User: The target is GTP cyclohydrolase 1 feedback regulatory protein from Endopterygota: MEIPANILMSSGTYAYVAVKASIHASDSAVFGLSEVEVKALVKRFSDYHRNVINGVLLKASPLDVVNALGQLGYKVVATTGEAEIVWTMQRDI

The starting nanobody, numbered sequentially along its chain, is: QVQLVESGGGLVQAGGSLRLSCAASGFTDIIIEMAWYRQAPGKEREWVAAIYRIAGNAKYADSVKGRFTISRDNAKNTVYLQMNSLKPEDTAVYYCYVEGDSDYWGQGTQVTVSA

Expert: All structures and binding effects here come from computation, with nothing measured in a lab.

User: What does R53->T in CDR2 do?

Expert: It gives a predicted loss. The arginine rests against target L72, while the shorter threonine only grazes Q71 and L72. Binder D29 also loses its contacts with target S34 and V36. The starting design remains the current lead, and each later mutation is kept only if its trial brings a gain.

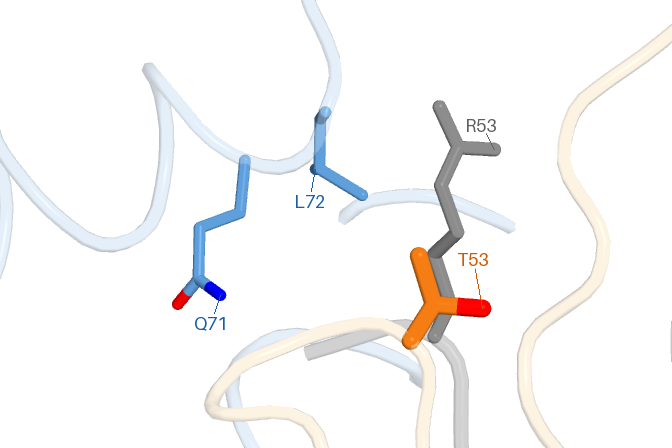
R53->T beside target Q71 and L72, with the old side chain gray, the new one orange and target residues blue. Throughout, dashed lines are the polar contacts of just the one model drawn; the text counts only contacts that most of the models share.

User: What about D29->L + G100->L + D101->P?

Expert: The predicted loss is large, with no reliable binding pose. In CDR1, D29 had a hydrogen bond to target S34 and a salt bridge to R91, neither of which a leucine side chain can make. The two CDR3 residues only brushed the target, so any harm there might come from added bulk or a stiffened loop.

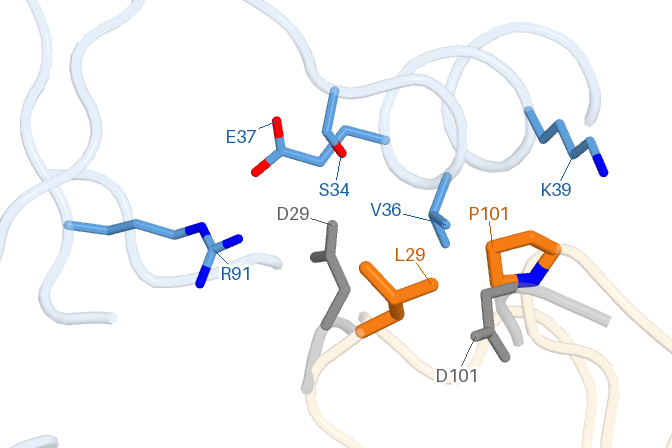
D29->L and D101->P, overlaid on the earlier pose, near target S34, V36, E37, K39 and R91.

User: How does I32->K + I54->W + E99->W fare?

Expert: Badly: a large predicted loss, and no convincing complex. Binder I32 lay against target V36, K39, A40 and K43, where another lysine could be repelled. Binder I54 covered A40, L41, R44, A68 and L72, a patch tryptophan may overfill. Replacing E99 also removes a salt bridge to target K43. Any of these could be responsible.

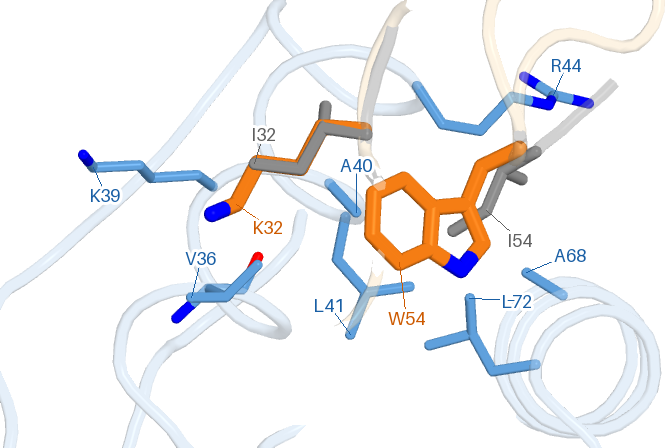
I54->W and I32->K, placed on the earlier pose, with target residues including K39, A40, L41 and L72.

User: And G100->R alone?

Expert: That single mutation brings a large predicted loss and leaves the pose uncertain. The glycine hardly touched target V36, so lost contacts don't explain it. A long, positive side chain may disturb CDR3 or sit poorly near the target's lysines.

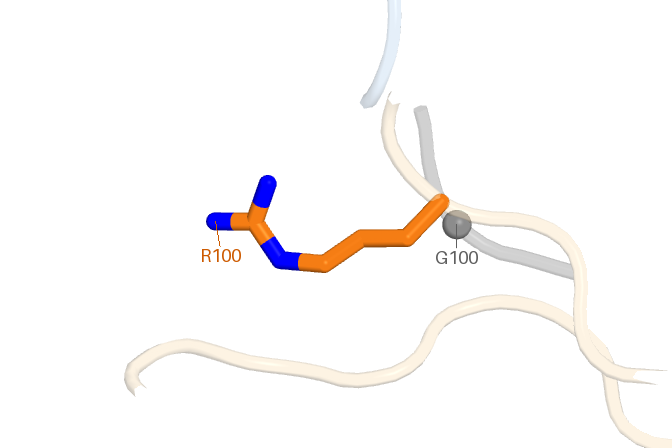
G100->R, with no target residue close enough to be shown.

User: What happens with I30->R + I32->W + E99->Y?

Expert: Predicted binding falls sharply, and no dependable pose emerges. Binder I30 sat against target V36, E37 and L72, and I32 against the neighboring helix surface. A charge and a bulky ring may fit these compact hydrophobic contacts poorly, while tyrosine cannot replace E99's salt bridge to target K43.

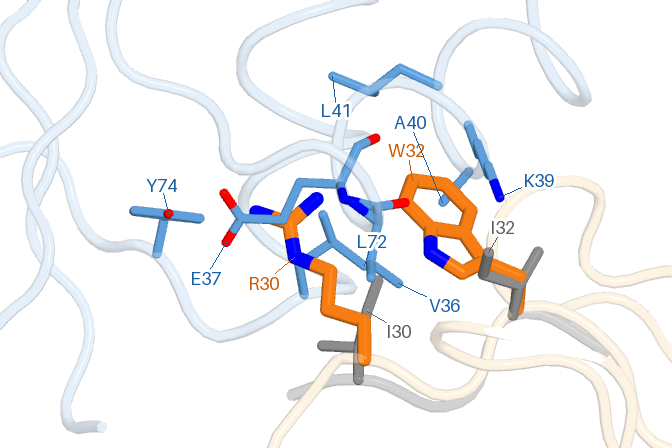
I32->W and I30->R, overlaid on the earlier pose, near target residues including V36, E37, A40 and L72.

User: What does E33->K in CDR1 do?

Expert: A large loss is predicted, with no settled pose. Binder E33 formed a salt bridge with target K43. Reversing its charge probably turns that attraction into repulsion.

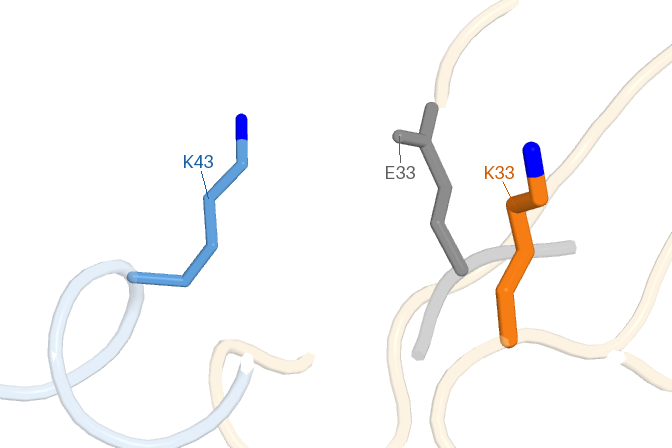
E33->K beside target K43.

User: How about I32->V?

Expert: This is a predicted gain, and the variant becomes the current lead. Valine keeps the contacts with target K39, A40 and K43, though here it no longer reaches V36. No new contact explains the gain, but a branched side chain one carbon smaller may sit more comfortably against the helix.

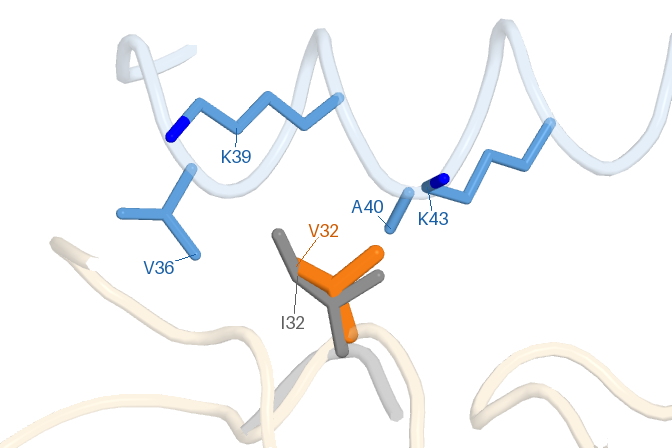
I32->V with target V36, K39, A40 and K43.

User: What comes of E33->N?

Expert: A large predicted loss. The shorter, neutral asparagine scarcely reaches target K43, and the salt bridge disappears. Since both removing and reversing the charge are costly, this position appears to need an acid.

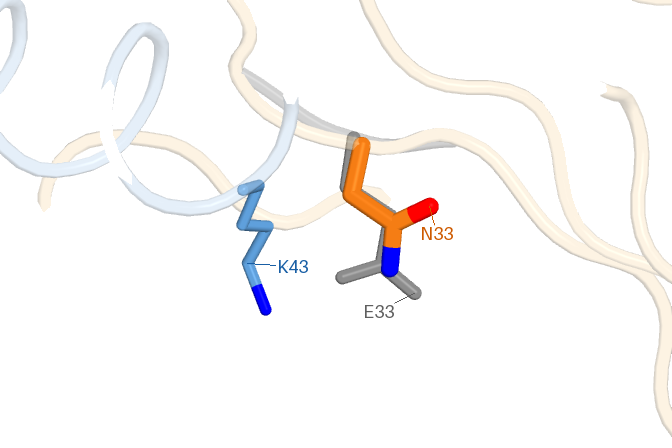
E33->N beside target K43.

User: And V32->R + R53->T + E99->Q?

Expert: Together they cause a large predicted loss, without a trustworthy pose. Arginine would put positive charge where V32 meets target K39 and K43, and glutamine gives up E99's salt bridge to K43. In the current lead, R53 touches target L72 and hydrogen-bonds to the Q71 backbone, which threonine may be too short to do. The three effects can't be separated.

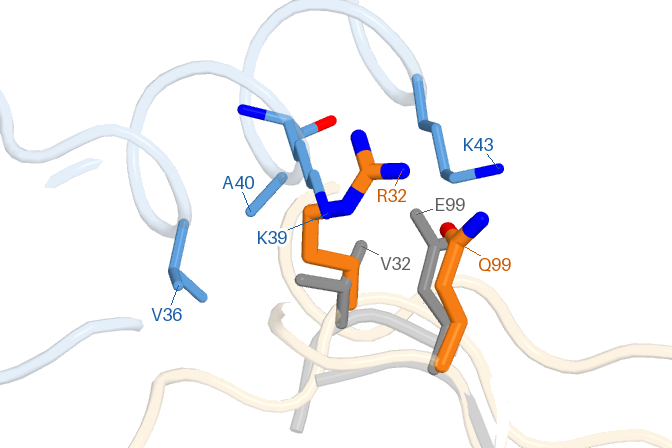
V32->R and E99->Q, placed on the earlier pose, with target V36, K39, A40 and K43.

User: What about I30->V + Y52->L + G56->S?

Expert: The result is a predicted loss. Binder V30 still meets target V36, E37 and L72, L52 takes over the tyrosine's contact with K43, and position 56 has no stable contact either way. Binder V32 does lose touch with target K43, but the contacts single out no one mutation.

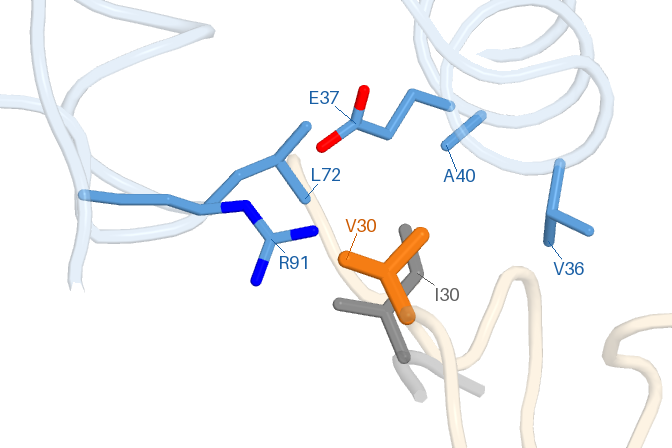
I30->V with target V36, E37, A40, L72 and R91.

User: How does Y52->T + N57->E + G100->S turn out?

Expert: It earns a predicted gain, and all three mutations enter the current lead. Binder S100 makes a backbone hydrogen bond to target K39. T52 only skims target K43, while binder E33 now lies against that lysine as well as pairing with its charge, perhaps using room the tyrosine left. Position 57 still has no stable contact. Binder D29 loses its salt bridge to target R91, so that pairing seems dispensable.

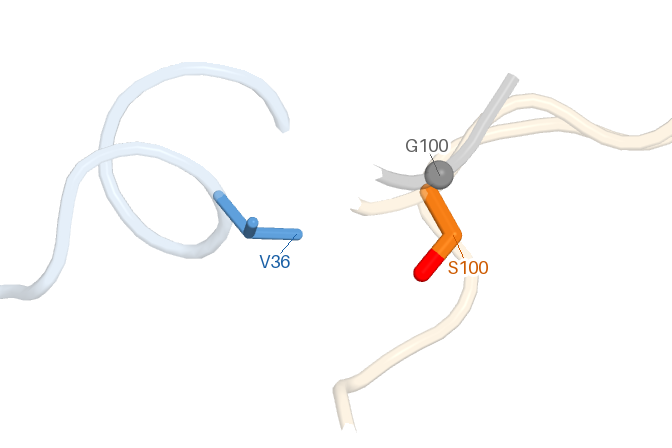
G100->S near target V36.

User: What does I30->V + S100->R + D101->E do?

Expert: It produces a large predicted loss and no reliable complex. Arginine replaces the serine whose backbone bonded to target K39, and it makes a plausible suspect because it was harmful alone at position 100. Trimming I30 may contribute, while D101 had only glancing contact with target V36 and K39.

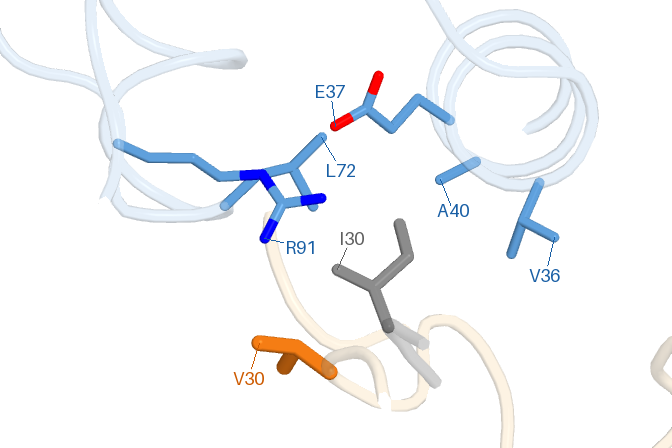
I30->V, overlaid on the earlier pose, with target V36, E37, A40, L72 and R91.

User: And I30->V + E33->F + S100->G?

Expert: The prediction is a large loss, with the pose unresolved. Phenylalanine cannot keep E33's salt bridge to target K43, which fits the earlier results at that position. The smaller residue at 30 and the return to a flexible glycine at 100 may add to the cost.

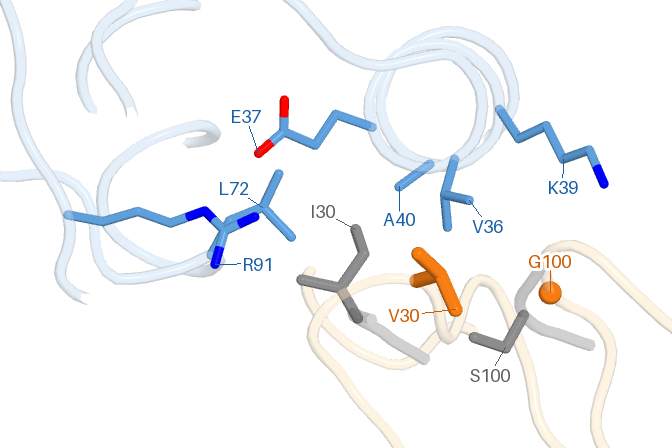
I30->V and S100->G, placed on the earlier pose, near target residues including V36, E37, K39 and L72.

User: What happens with R53->T + A55->Y + E57->D?

Expert: Predicted binding improves, making this the current lead. Binder A55 offered only a backbone hydrogen bond to target Q71. Tyrosine keeps it, lays its ring against R44, A68 and Q71, and hydrogen-bonds to the backbone of N67 and A68. Binder D57 forms a salt bridge with target R44, and I54 trades contact with R44 for Q71.

T53 gives up the arginine's contacts with target Q71 and L72. Since that mutation was a loss alone in the starting design, the gain more likely comes from Y55, D57 or both.

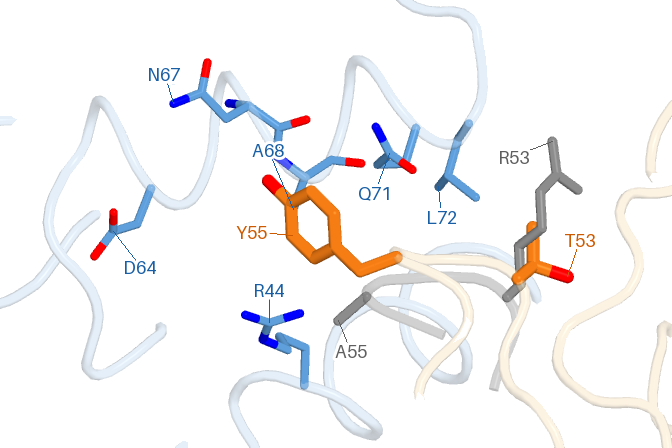
A55->Y and R53->T with target R44, D64, N67, A68, Q71 and L72.

User: How about I30->P?

Expert: That comes out as a large predicted loss. Proline still meets target V36 and E37 and picks up R91, but loses L72. In CDR2, I54 loses contact with target Q71 and Y55 its hydrogen bond to N67. Proline's constrained backbone may shift CDR1 and, with it, the way the nanobody sits.

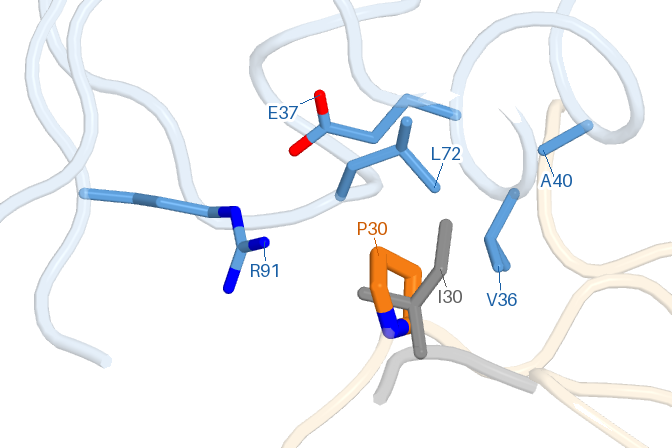
I30->P with target V36, E37, A40, L72 and R91.

User: What does D29->I + V32->A + Y55->M give?

Expert: A steep predicted loss, with no credible pose. Methionine lacks the ring and hydroxyl that Y55 presented to target R44, N67, A68 and Q71. Alanine may be too small to cover the surface under V32, which now includes target V36 again. Binder D29 was touching only V36, and the share of each mutation is unknown.

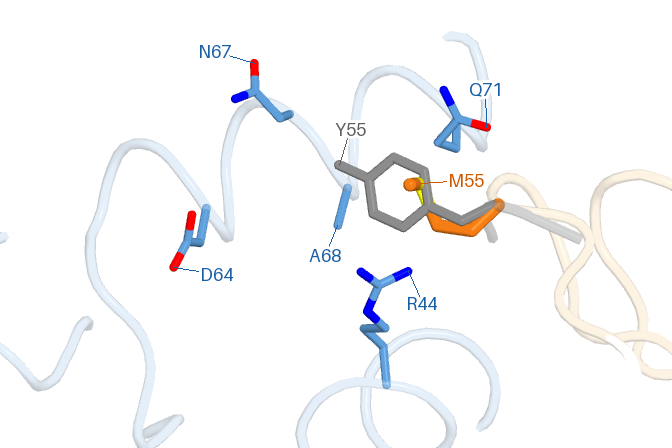
Y55->M, overlaid on the earlier pose, with target R44, D64, N67, A68 and Q71.

User: And D29->Y + E33->Y + E99->D?

Expert: This trial shows a large predicted loss. Binder Y29 keeps the contact with target V36, and Y33 lies against K43 without a salt bridge. The shorter D99 pairs with target K39 instead, so K43 loses both acidic partners, as well as its contact with binder T52. That probably outweighs the contacts gained by binder I54, Y55 and S100.

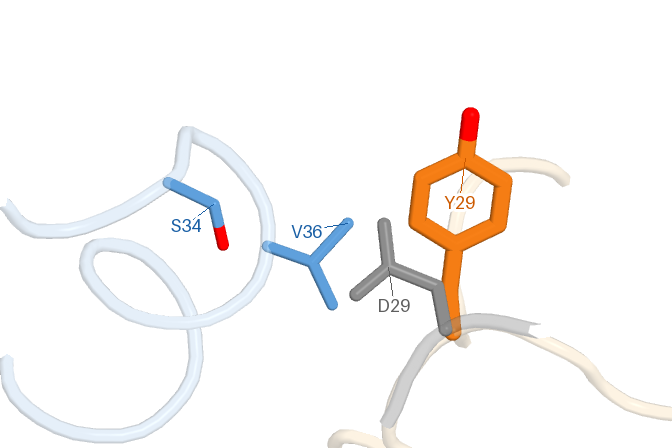
D29->Y near target S34 and V36.

User: What about D57->W?

Expert: It leads to a large predicted loss. Tryptophan rests against target R44, but the salt bridge is gone. Binder I54 regains contact with R44, while T52 loses target K43. With this CDR2, pairing the arginine's charge seems worth more than covering it with a ring.

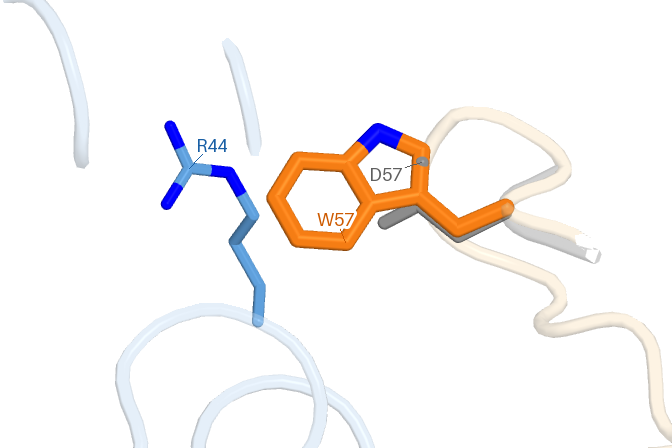
D57->W beside target R44.

User: Which design is best overall, and what does this target want from a binder?

Expert: The best carries I32->V + Y52->T + R53->T + A55->Y + N57->D + G100->S, a large predicted gain over the start with a confidently modelled interface. Its sequence is: QVQLVESGGGLVQAGGSLRLSCAASGFTDIIVEMAWYRQAPGKEREWVAAITTIYGDAKYADSVKGRFTISRDNAKNTVYLQMNSLKPEDTAVYYCYVESDSDYWGQGTQVTVSA

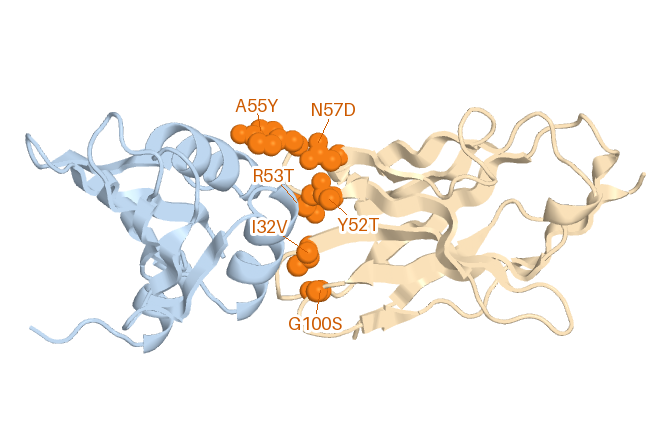
The final complex, with the target pale blue, the binder pale orange and side chains that differ from the start as orange spheres.

The predictions favor compact hydrophobic residues against the target's helices, with acids placed to meet its positive charges. Binder I30, V32 and I54 cover the surface formed by target V36, A40, L41, A68 and L72, and valine does better than isoleucine at 32. Binder E33 and E99 pair with target K43, and D57 with R44. Single mutations support the acids at 33 and 57, whereas E99 was changed only in combinations. Tyrosine at 55 appears to suit target N67, A68 and Q71 by offering both a ring and hydrogen bonds, though it was never tried alone.

The predictions argue against removing those acids, putting proline at 30 or placing arginine at 100, where a small residue is favored. Bulky or positive side chains at 32, and tryptophan at 54, also look risky, although that evidence comes only from combined mutations.